Researcher: The target is a DUF1922 domain-containing protein from a Thorarchaeota archaeon. Its site is mostly helical, a hydrophobic patch bordered by charged side chains.

Target sequence: MSKDRGMFRIYRCARCNNIGYSQVESEEETSNCSLCQTLVLHEKGMTYAVTRQEAMATVREFALEGQLARASEKSNASRGVGVKRRVFNIVESLIDLRRGKPASIEEVMRECSEAGIDLGRAMKFLDTLENEGLISNDGISISIQRRYE

Starting 76-residue minibinder: SEARRRKERIYELADEASRAYRRGDLREAERLLREALREMAILLREHYSPNAEMMDRALQWALREVLREMRRRAAQ

Predicted complex (target, then binder):
């Protein structure tokens, strides 16, 4: 329907590194990062799509290549929300590869490091995820708390 | 609380170690990780938990990775 056509701003959030899109009426319209709500404004050379499907495909492409308007090396503002989600996704993926069996802490830390997540951030979010009941650990390996509807 | 402040200090030291590692300053990364491990030993002694054990294993893994990289570069 008409909601899938328009002007879709493609961005990489300077605060949390989230790559996403927002529908806007013009380049002058402000938008917000879908994860951390940081303001996202038009920048010269920014990519826009005319359909939501194109925007989604472009976000996926940029995420894979890490190329979307790559912010300066100093764009390392707080990424707490996005980094926690990435840490959980890493744990979930490792456990899926092991057919639901717990992943060793070393495997998780290695994957976090390869994903560019600083050591202390990875440790902090594992602690937070445990306190929230989303993962559990026995001091050696990490498992996912099951969620059923 | 004291346990929470100690955890935050450990996280900060670990993050600084990651940054040192990325810029190639392996001696600084090692120094920071050993300091984090000293703080970790206090945390384990005073406030033992499976989470603290997990954190200790993560720090030990990181130190091993730094030392392995130092040995690799020395062999070049």
């Amino acid at each position: 329907m008409s909601k899938d056509r328009g002007m879709f701003r493609i961005y990489r959030c300077a605060r949390c590194n989230n790559i996403g899109y927002s529908q806007v009426e013009s380049e002058e319209e402000t938008s917000n990062c879908s994860l951390c709500q940081t303001l996202v404004l038009h920048e010269k050379g920014m990519t826009y799509a005319v359909t939501r499907q194109e925007a989604m495909a472009t976000v996926r492409e940029f995420a894979l290549e890490g190329q979307l308007a790559r912010a300066s090396e100093k764009s390392n503002a707080s990424r707490g929300v996005g980094v926690k989600r990435r840490v959980f996704n890493i744990v979930e993926s490792l456990i899926d590869l092991r057919r639901g069996k717990p992943a060793s802490i070393e495997e998780v830390m290695r994957e976090c490091s390869e994903a560019g997540i600083d050591l202390g951030r990875a440790m902090k979010f594992l602690d937070t995820l445990e306190n929230e009941g989303l993962i559990s650990n026995d001091g050696i390996s990490i498992s996912i708390q099951r969620r059923y509807e | 609380s004291e346990a929470r402040r100690r955890k935050e200090r450990i996280y900060e030291l670990a993050d600084e170690a990651s940054r040192a590692y990325r810029r190639g300053d392996l001696r600084e990364a090692e120094r920071l990780l050993r300091e984090a491990l000293r703080e970790m030993a206090i945390l384990l002694r005073e406030h033992y938990s499976p989470n603290a054990e997990m954190m200790d294993r993560a720090l030990q893994w990181a130190l091993r990775e730094v030392l392995r990289e130092m040995r690799r570069r020395a062999a070049q």

Modeller: Every structure and binding outcome here is a computed prediction, not an assay result. The binder meets the site with helices 1 and 3. Residues numbered above 100 are the target's; the others are the binder's unless stated.

Researcher: What is the net effect of p.Lys7Tyr/p.Arg22Glu on binding?

Modeller: A predicted net loss, so the starting design remains the baseline. In helix 1, Lys7 forms a salt bridge with Asp127, and Arg22 with Asp118. Neither replacement keeps a steady contact, although Arg4 takes over at Asp127. These target acids probably prefer positive partners.

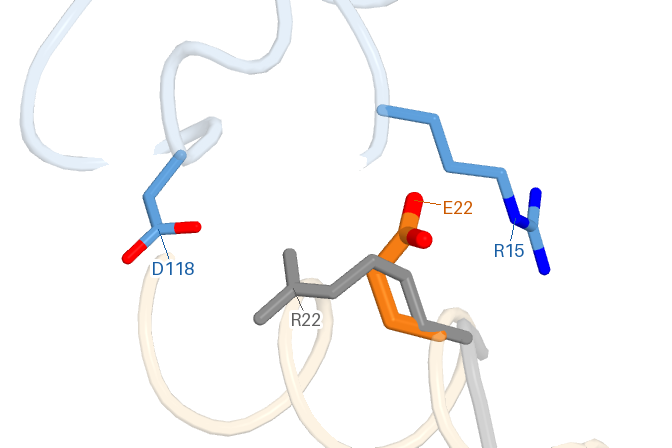
The p.Arg22Glu edit near target Arg15 and Asp118, with the old side chain gray, the new one orange and target residues blue. Dashes in these pictures mark polar contacts in a single prediction; the text follows the consensus of the predictions, so the two can differ.

Researcher: Consider p.Met55Ile/p.Arg64Pro. Does it raise, lower, or preserve binding?

Modeller: It raises predicted binding, and this design becomes the baseline. In helix 3, Met55 rests against Met123, whereas the branched Ile55 meets Asp127. Pro64 gives up arginine's salt bridge to Glu106. Proline usually strains helices, and these contacts don't readily explain the gain.

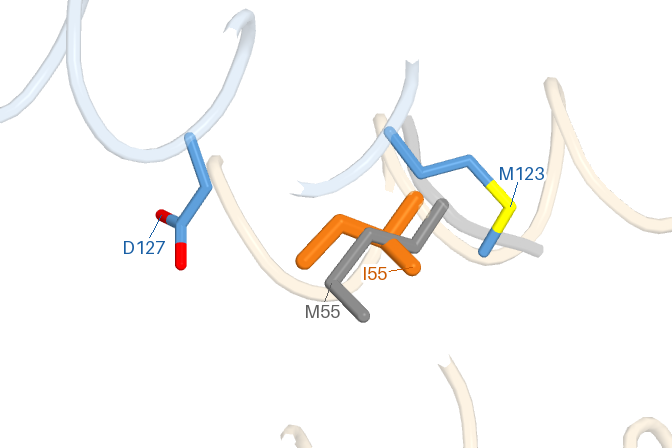
The p.Met55Ile edit beside target Met123 and Asp127.

Researcher: Does p.Ala14Gly/p.Pro50Asn leave binding intact?

Modeller: No, it severely impairs predicted binding. Ala14 in helix 1 lies against Leu119, and Pro50 in helix 3 grazes Asn137. The edited binder has no reliable placement, so contacts can't identify the cause.

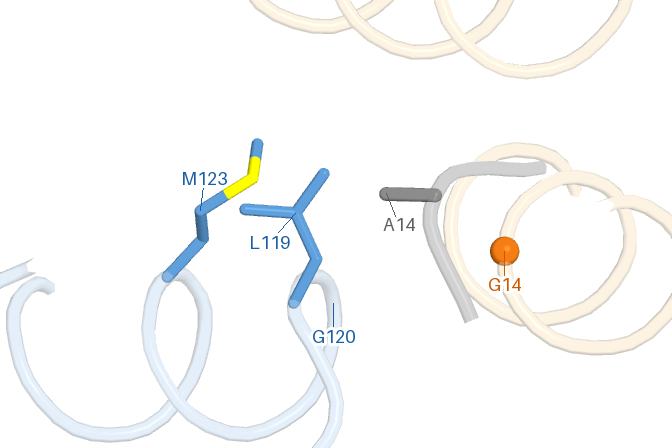
The p.Ala14Gly edit, overlaid on the baseline pose, with target Leu119, Gly120 and Met123.

Researcher: What is the net effect of p.Tyr21Phe/p.Pro64Arg?

Modeller: Essentially none is predicted, so the baseline stays. Position 21 in helix 1 makes no lasting contact either way. Arg64 regains its bridge to Glu106, which suggests that this charge pair adds little.

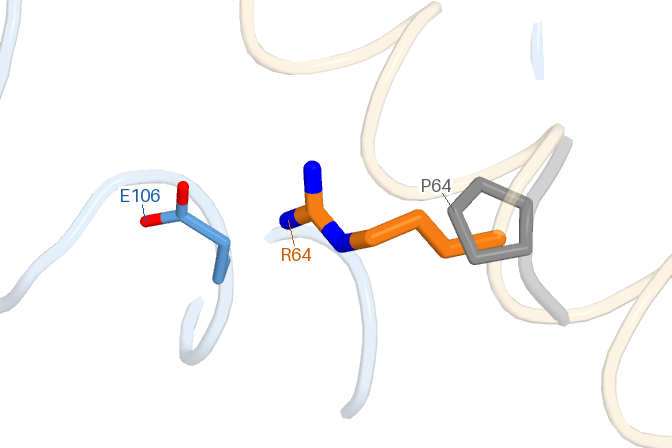
The p.Pro64Arg edit beside target Glu106.

Researcher: Does p.Ala14Phe/p.Asp15Lys/p.Ser18Tyr/p.Leu59Trp raise, lower, or preserve binding?

Modeller: It lowers predicted binding sharply. In the baseline, Asp15 and Ser18 hydrogen-bond to the target backbone from Leu119 to Arg121, while Ala14 touches Leu119 and Leu59 touches Met123. Four larger side chains may crowd this close fit, and no dependable complex emerges.

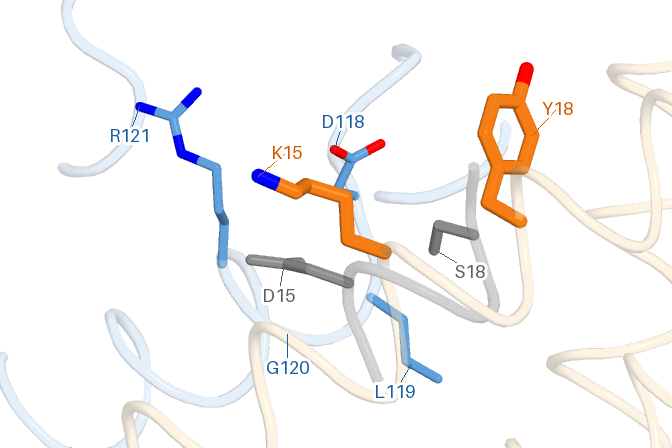
The p.Ser18Tyr/p.Asp15Lys edits, overlaid on the baseline pose, with target Asp118 through Arg121.

Researcher: Does p.Arg22Tyr/p.Glu53Leu/p.Ala58Val/p.Glu65Lys leave binding intact?

Modeller: No, modelled binding is far weaker. Tyr22 trades the Asp118 bridge for a hydrogen bond to Ser113, while Leu53 and Lys65 only skim the target. Val58 adds Met123 to alanine's Met109 contact, but hydrogen bonds from Ser18 to Leu119 and Asn51 to Asn137 disappear. The added bulk may shift the binder.

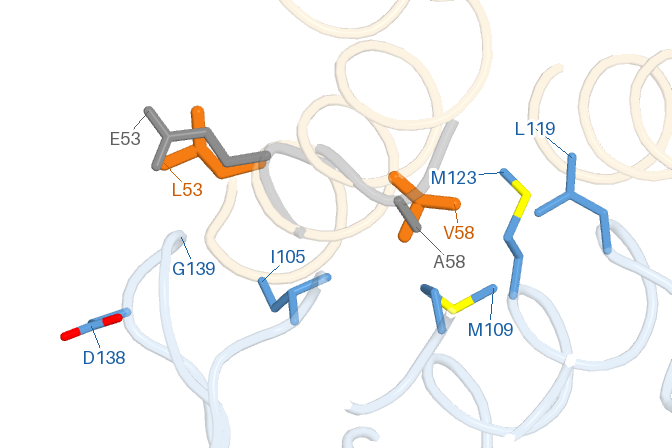
The p.Ala58Val/p.Glu53Leu edits with target Met109, Met123 and Gly139.

Researcher: What net effect does p.Tyr11Phe/p.Asn51Asp/p.Arg57Asn/p.Glu65Met have?

Modeller: A large predicted loss, with no trustworthy placement. Phe11 lacks the hydroxyl that bonds to Asp127, Asp51 puts negative charge where asparagine meets Asp127 and Glu130, and Asn57 cannot form arginine's salt bridge to Glu106. Any of these could contribute.

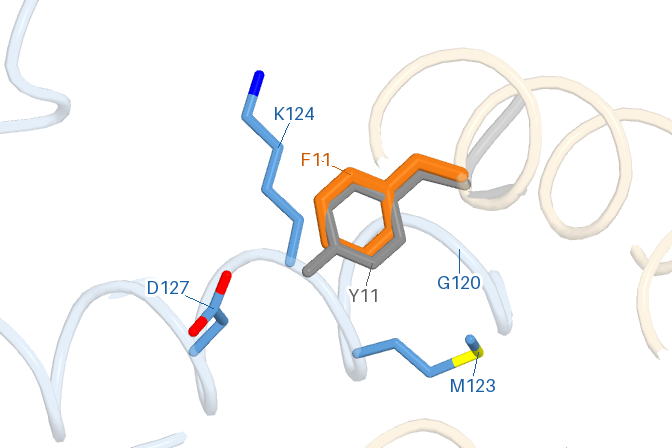
The p.Tyr11Phe edit, overlaid on the baseline pose, with target Met123, Lys124 and Asp127.

Researcher: Consider p.Glu53Lys/p.Ile55Val. Is binding raised, lowered, or preserved?

Modeller: Lowered, in the prediction. Position 53 only brushes Gly139 with either charge, and the shorter Val55 contacts Met123 instead of Asp127. Isoleucine may fit better, but the charge reversal could also matter.

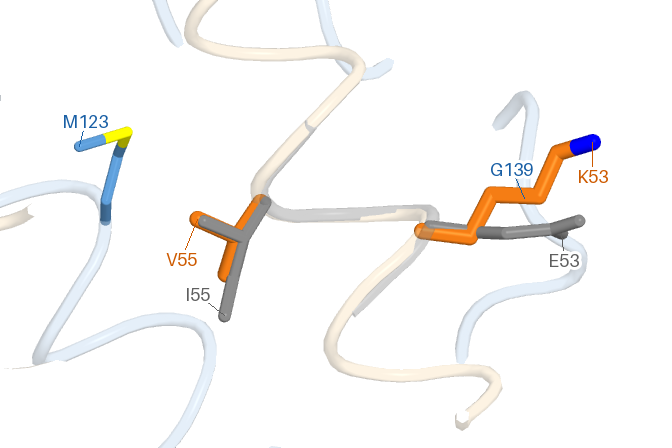
The p.Ile55Val/p.Glu53Lys edits with target Met123 and Gly139, the old binder overlaid on the new pose.

Researcher: Does p.Glu8Asp/p.Ala58Met leave binding intact?

Modeller: No, predicted binding falls steeply. Asp8 in helix 1 loses a faint contact with Lys124. Met58 reaches beyond Met109 to Met123 and Leu126, while Met54 loses Ile105 and Ile142, and Asn51 its bond to Asn137. The longer side chain seems to displace its neighbours.

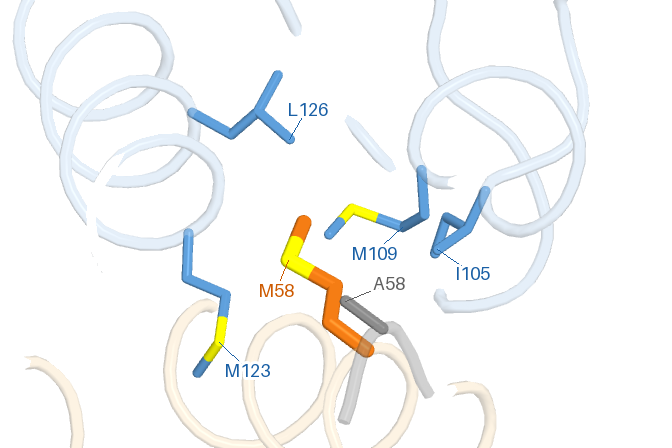
The p.Ala58Met edit among target Ile105, Met109, Met123 and Leu126.

Researcher: What is the net effect of p.Ala14Gly/p.Pro50Ser?

Modeller: A large computed loss. The alanine against Leu119 and the proline near Asn137 both give way to more flexible residues, but without a credible bound structure the cause stays unclear.

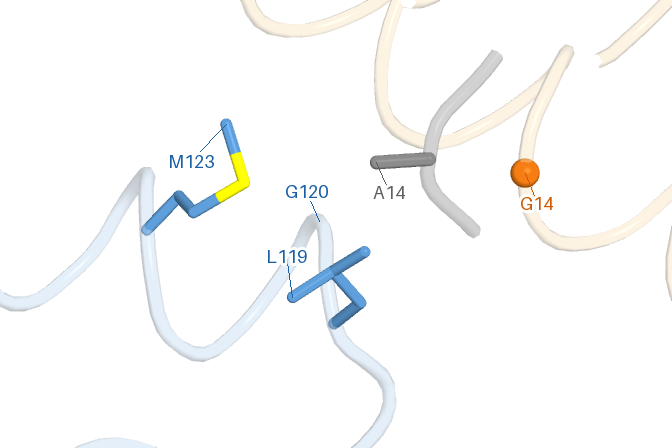
The p.Ala14Gly edit, overlaid on the baseline pose, near target Leu119, Gly120 and Met123.

Researcher: Does p.Glu8Arg/p.Tyr11Phe/p.Leu59Phe/p.Glu65Met raise, lower, or preserve binding?

Modeller: It greatly lowers predicted binding, and the placement becomes uncertain. Arg8 might repel Lys124, Phe11 cannot hydrogen-bond to Asp127, and Phe59 might crowd Met123. Their effects can't be separated.

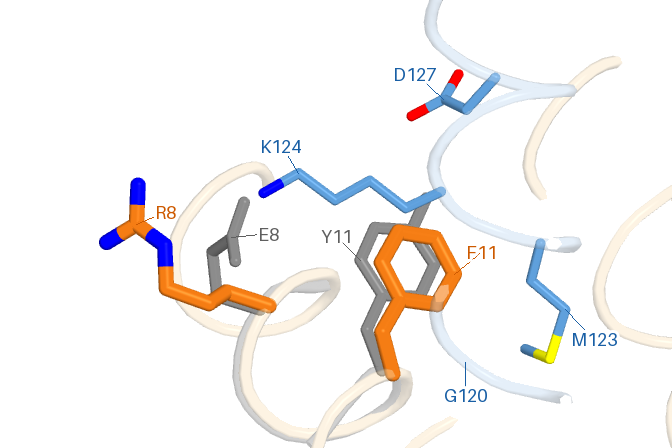
The p.Tyr11Phe/p.Glu8Arg edits, overlaid on the baseline pose, with target Lys124 and Asp127.

Researcher: Is binding intact after p.Ile55Gln/p.Glu65Asp?

Modeller: No, it is predicted to be far weaker. Gln55 leaves Asp127 and hydrogen-bonds to the Met123 backbone, while position 65 still has no steady contact. Asn51 loses its bonds to Asn131 and Asn137, so the new bond may come at the expense of others.

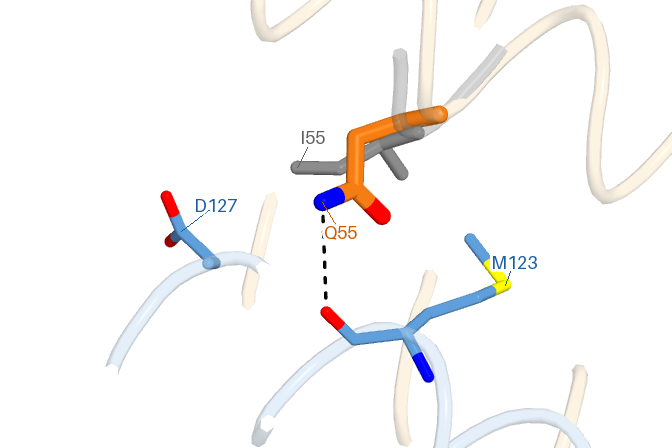
The p.Ile55Gln edit beside target Met123 and Asp127.

Researcher: What net effect comes from p.Asp15Met/p.Arg57Gln?

Modeller: A large predicted loss. Met15 still touches Gly120, but cannot make aspartate's hydrogen bonds to the target backbone. Gln57 keeps Ile105 but loses Ile140 and the Glu106 bridge. Arginine's length and charge probably both suit that spot.

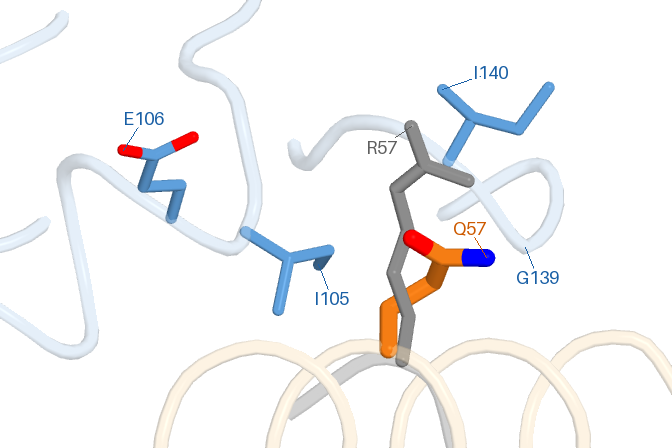
The p.Arg57Gln edit with target Ile105, Glu106, Gly139 and Ile140.

Researcher: Consider p.Ala14Gly/p.Asp15Ser/p.Met40Ala/p.Glu53Gln. Does it raise, lower, or preserve binding?

Modeller: It raises predicted binding, and all four edits enter the baseline. Ser15 hydrogen-bonds to Asp118, where Asp15 held a like charge close by, so relieved repulsion is a plausible reason. Gln53 settles against Gly139, Gly14 only grazes Leu119, Gly120 and Met123, and position 40 in helix 2 stays out of contact. The gain comes despite losing Arg22's bridge and Ile55's contact with Asp127. Glycine at 14 is evidently acceptable in this company.

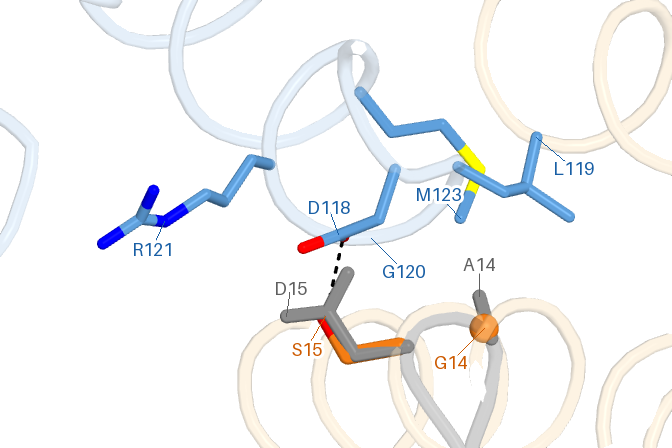
The p.Asp15Ser/p.Ala14Gly edits with target Asp118 through Arg121 and Met123.

Researcher: Does p.Ser18Thr/p.Pro50Asn leave binding intact?

Modeller: Yes, predicted binding is essentially untouched, and the baseline stays. Thr18 retains a hydroxyl and serine's contacts with Asp118 and Leu119. Asn50 gains hydrogen bonds to Asn137 while Asn51 loses those to Asp127 and Asn137, perhaps an even trade.

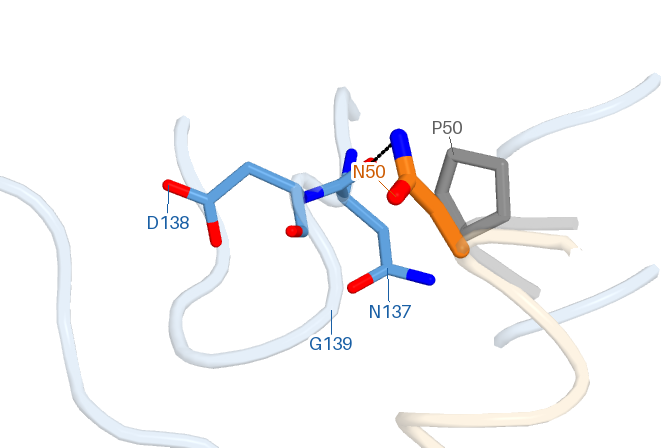
The p.Pro50Asn edit beside target Asn137, Asp138 and Gly139.

Researcher: What is the net effect of p.Gly14Phe/p.Arg57Trp?

Modeller: A large modelled loss. Phe14 presses against Met109, Leu119, Gly120 and Met123, but Tyr11 loses Gly120 and Ser18 its bond to Leu119, as though the ring props helix 1 away. Trp57 keeps Ile105 and gives up Ile140 and the Glu106 bridge.

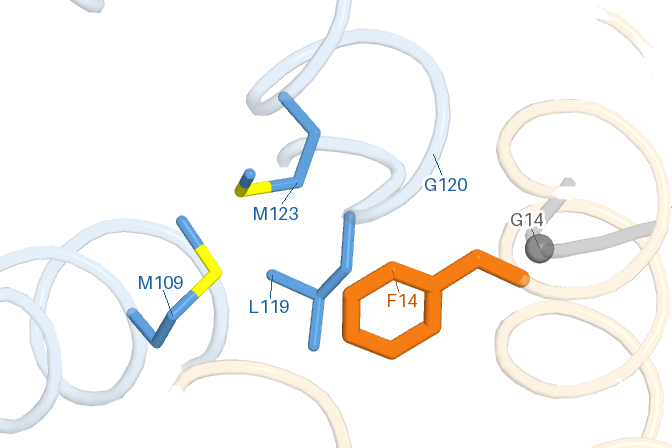
The p.Gly14Phe edit among target Met109, Leu119, Gly120 and Met123.

Researcher: Does p.Pro50Asn/p.Arg73Val raise, lower, or preserve binding?

Modeller: It lowers predicted binding drastically, leaving no reliable placement. Pro50 lies against Asn137 and Asp138, while Arg73, late in helix 3, has no steady target partner. Asn50 is tolerated alongside Thr18, so the contacts don't explain this.

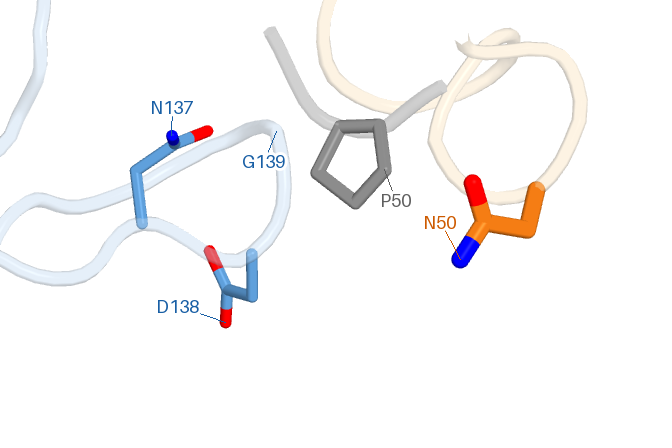
The p.Pro50Asn edit, overlaid on the baseline pose, with target Asn137, Asp138 and Gly139.

Researcher: Does p.Ser18Ala/p.Leu33Glu/p.Pro50Ile/p.Ala58Thr leave binding intact?

Modeller: No, predicted binding is badly impaired, with no convincing complex. Ala18 lacks the hydroxyl for Leu119's backbone, Glu33 puts a charge in helix 2 near Leu119, and Ile50 replaces the proline against Asn137. Thr58 adds polar bulk by Met109 and Met123. Each might contribute.

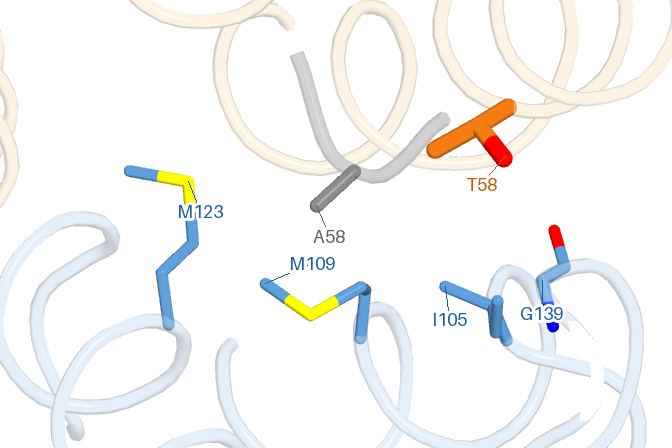
The p.Ala58Thr edit, overlaid on the baseline pose, with target Ile105, Met109 and Met123.

Researcher: Which design comes out best overall?

Modeller: The one carrying p.Ala14Gly/p.Asp15Ser/p.Met40Ala/p.Glu53Gln/p.Met55Ile/p.Arg64Pro. It is predicted to bind better than the start, with a confidently modelled interface.

Final sequence: SEARRRKERIYELGSEASRAYRRGDLREAERLLREALREAAILLREHYSPNAQMIDRALQWALPEVLREMRRRAAQ

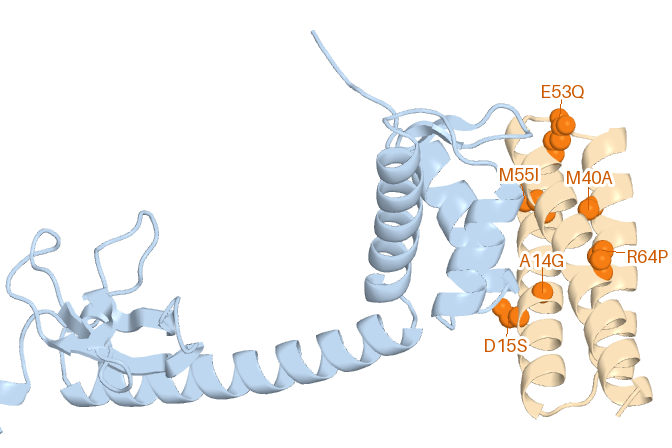
The whole final complex, with the target pale blue, the binder pale orange and side chains that differ from the start as orange spheres.

Researcher: What does this target want from a binder?

Modeller: On helix 1, the predictions favor Tyr11 and Lys7 facing Asp127, Glu8 opposite Lys124, a small residue at 14, neutral Ser15 beside Asp118, and serine or threonine at 18 for Leu119's backbone.

On helix 3, they favor Met54, Ala58, Leu59, Trp61 and Ala62 covering the hydrophobic patch, with isoleucine at 55. Asn51 supplies hydrogen bonds, Pro50 and Gln53 meet the stretch from Asn137 to Gly139, and the long, positive Arg57 reaches both Ile140 and Glu106.

They disfavor bulk at 14 or 58, removing Tyr11's hydroxyl, replacing Arg57, and gaining contacts that displace existing hydrogen bonds without compensation. Every design combines edits, so each single-position preference remains an inference.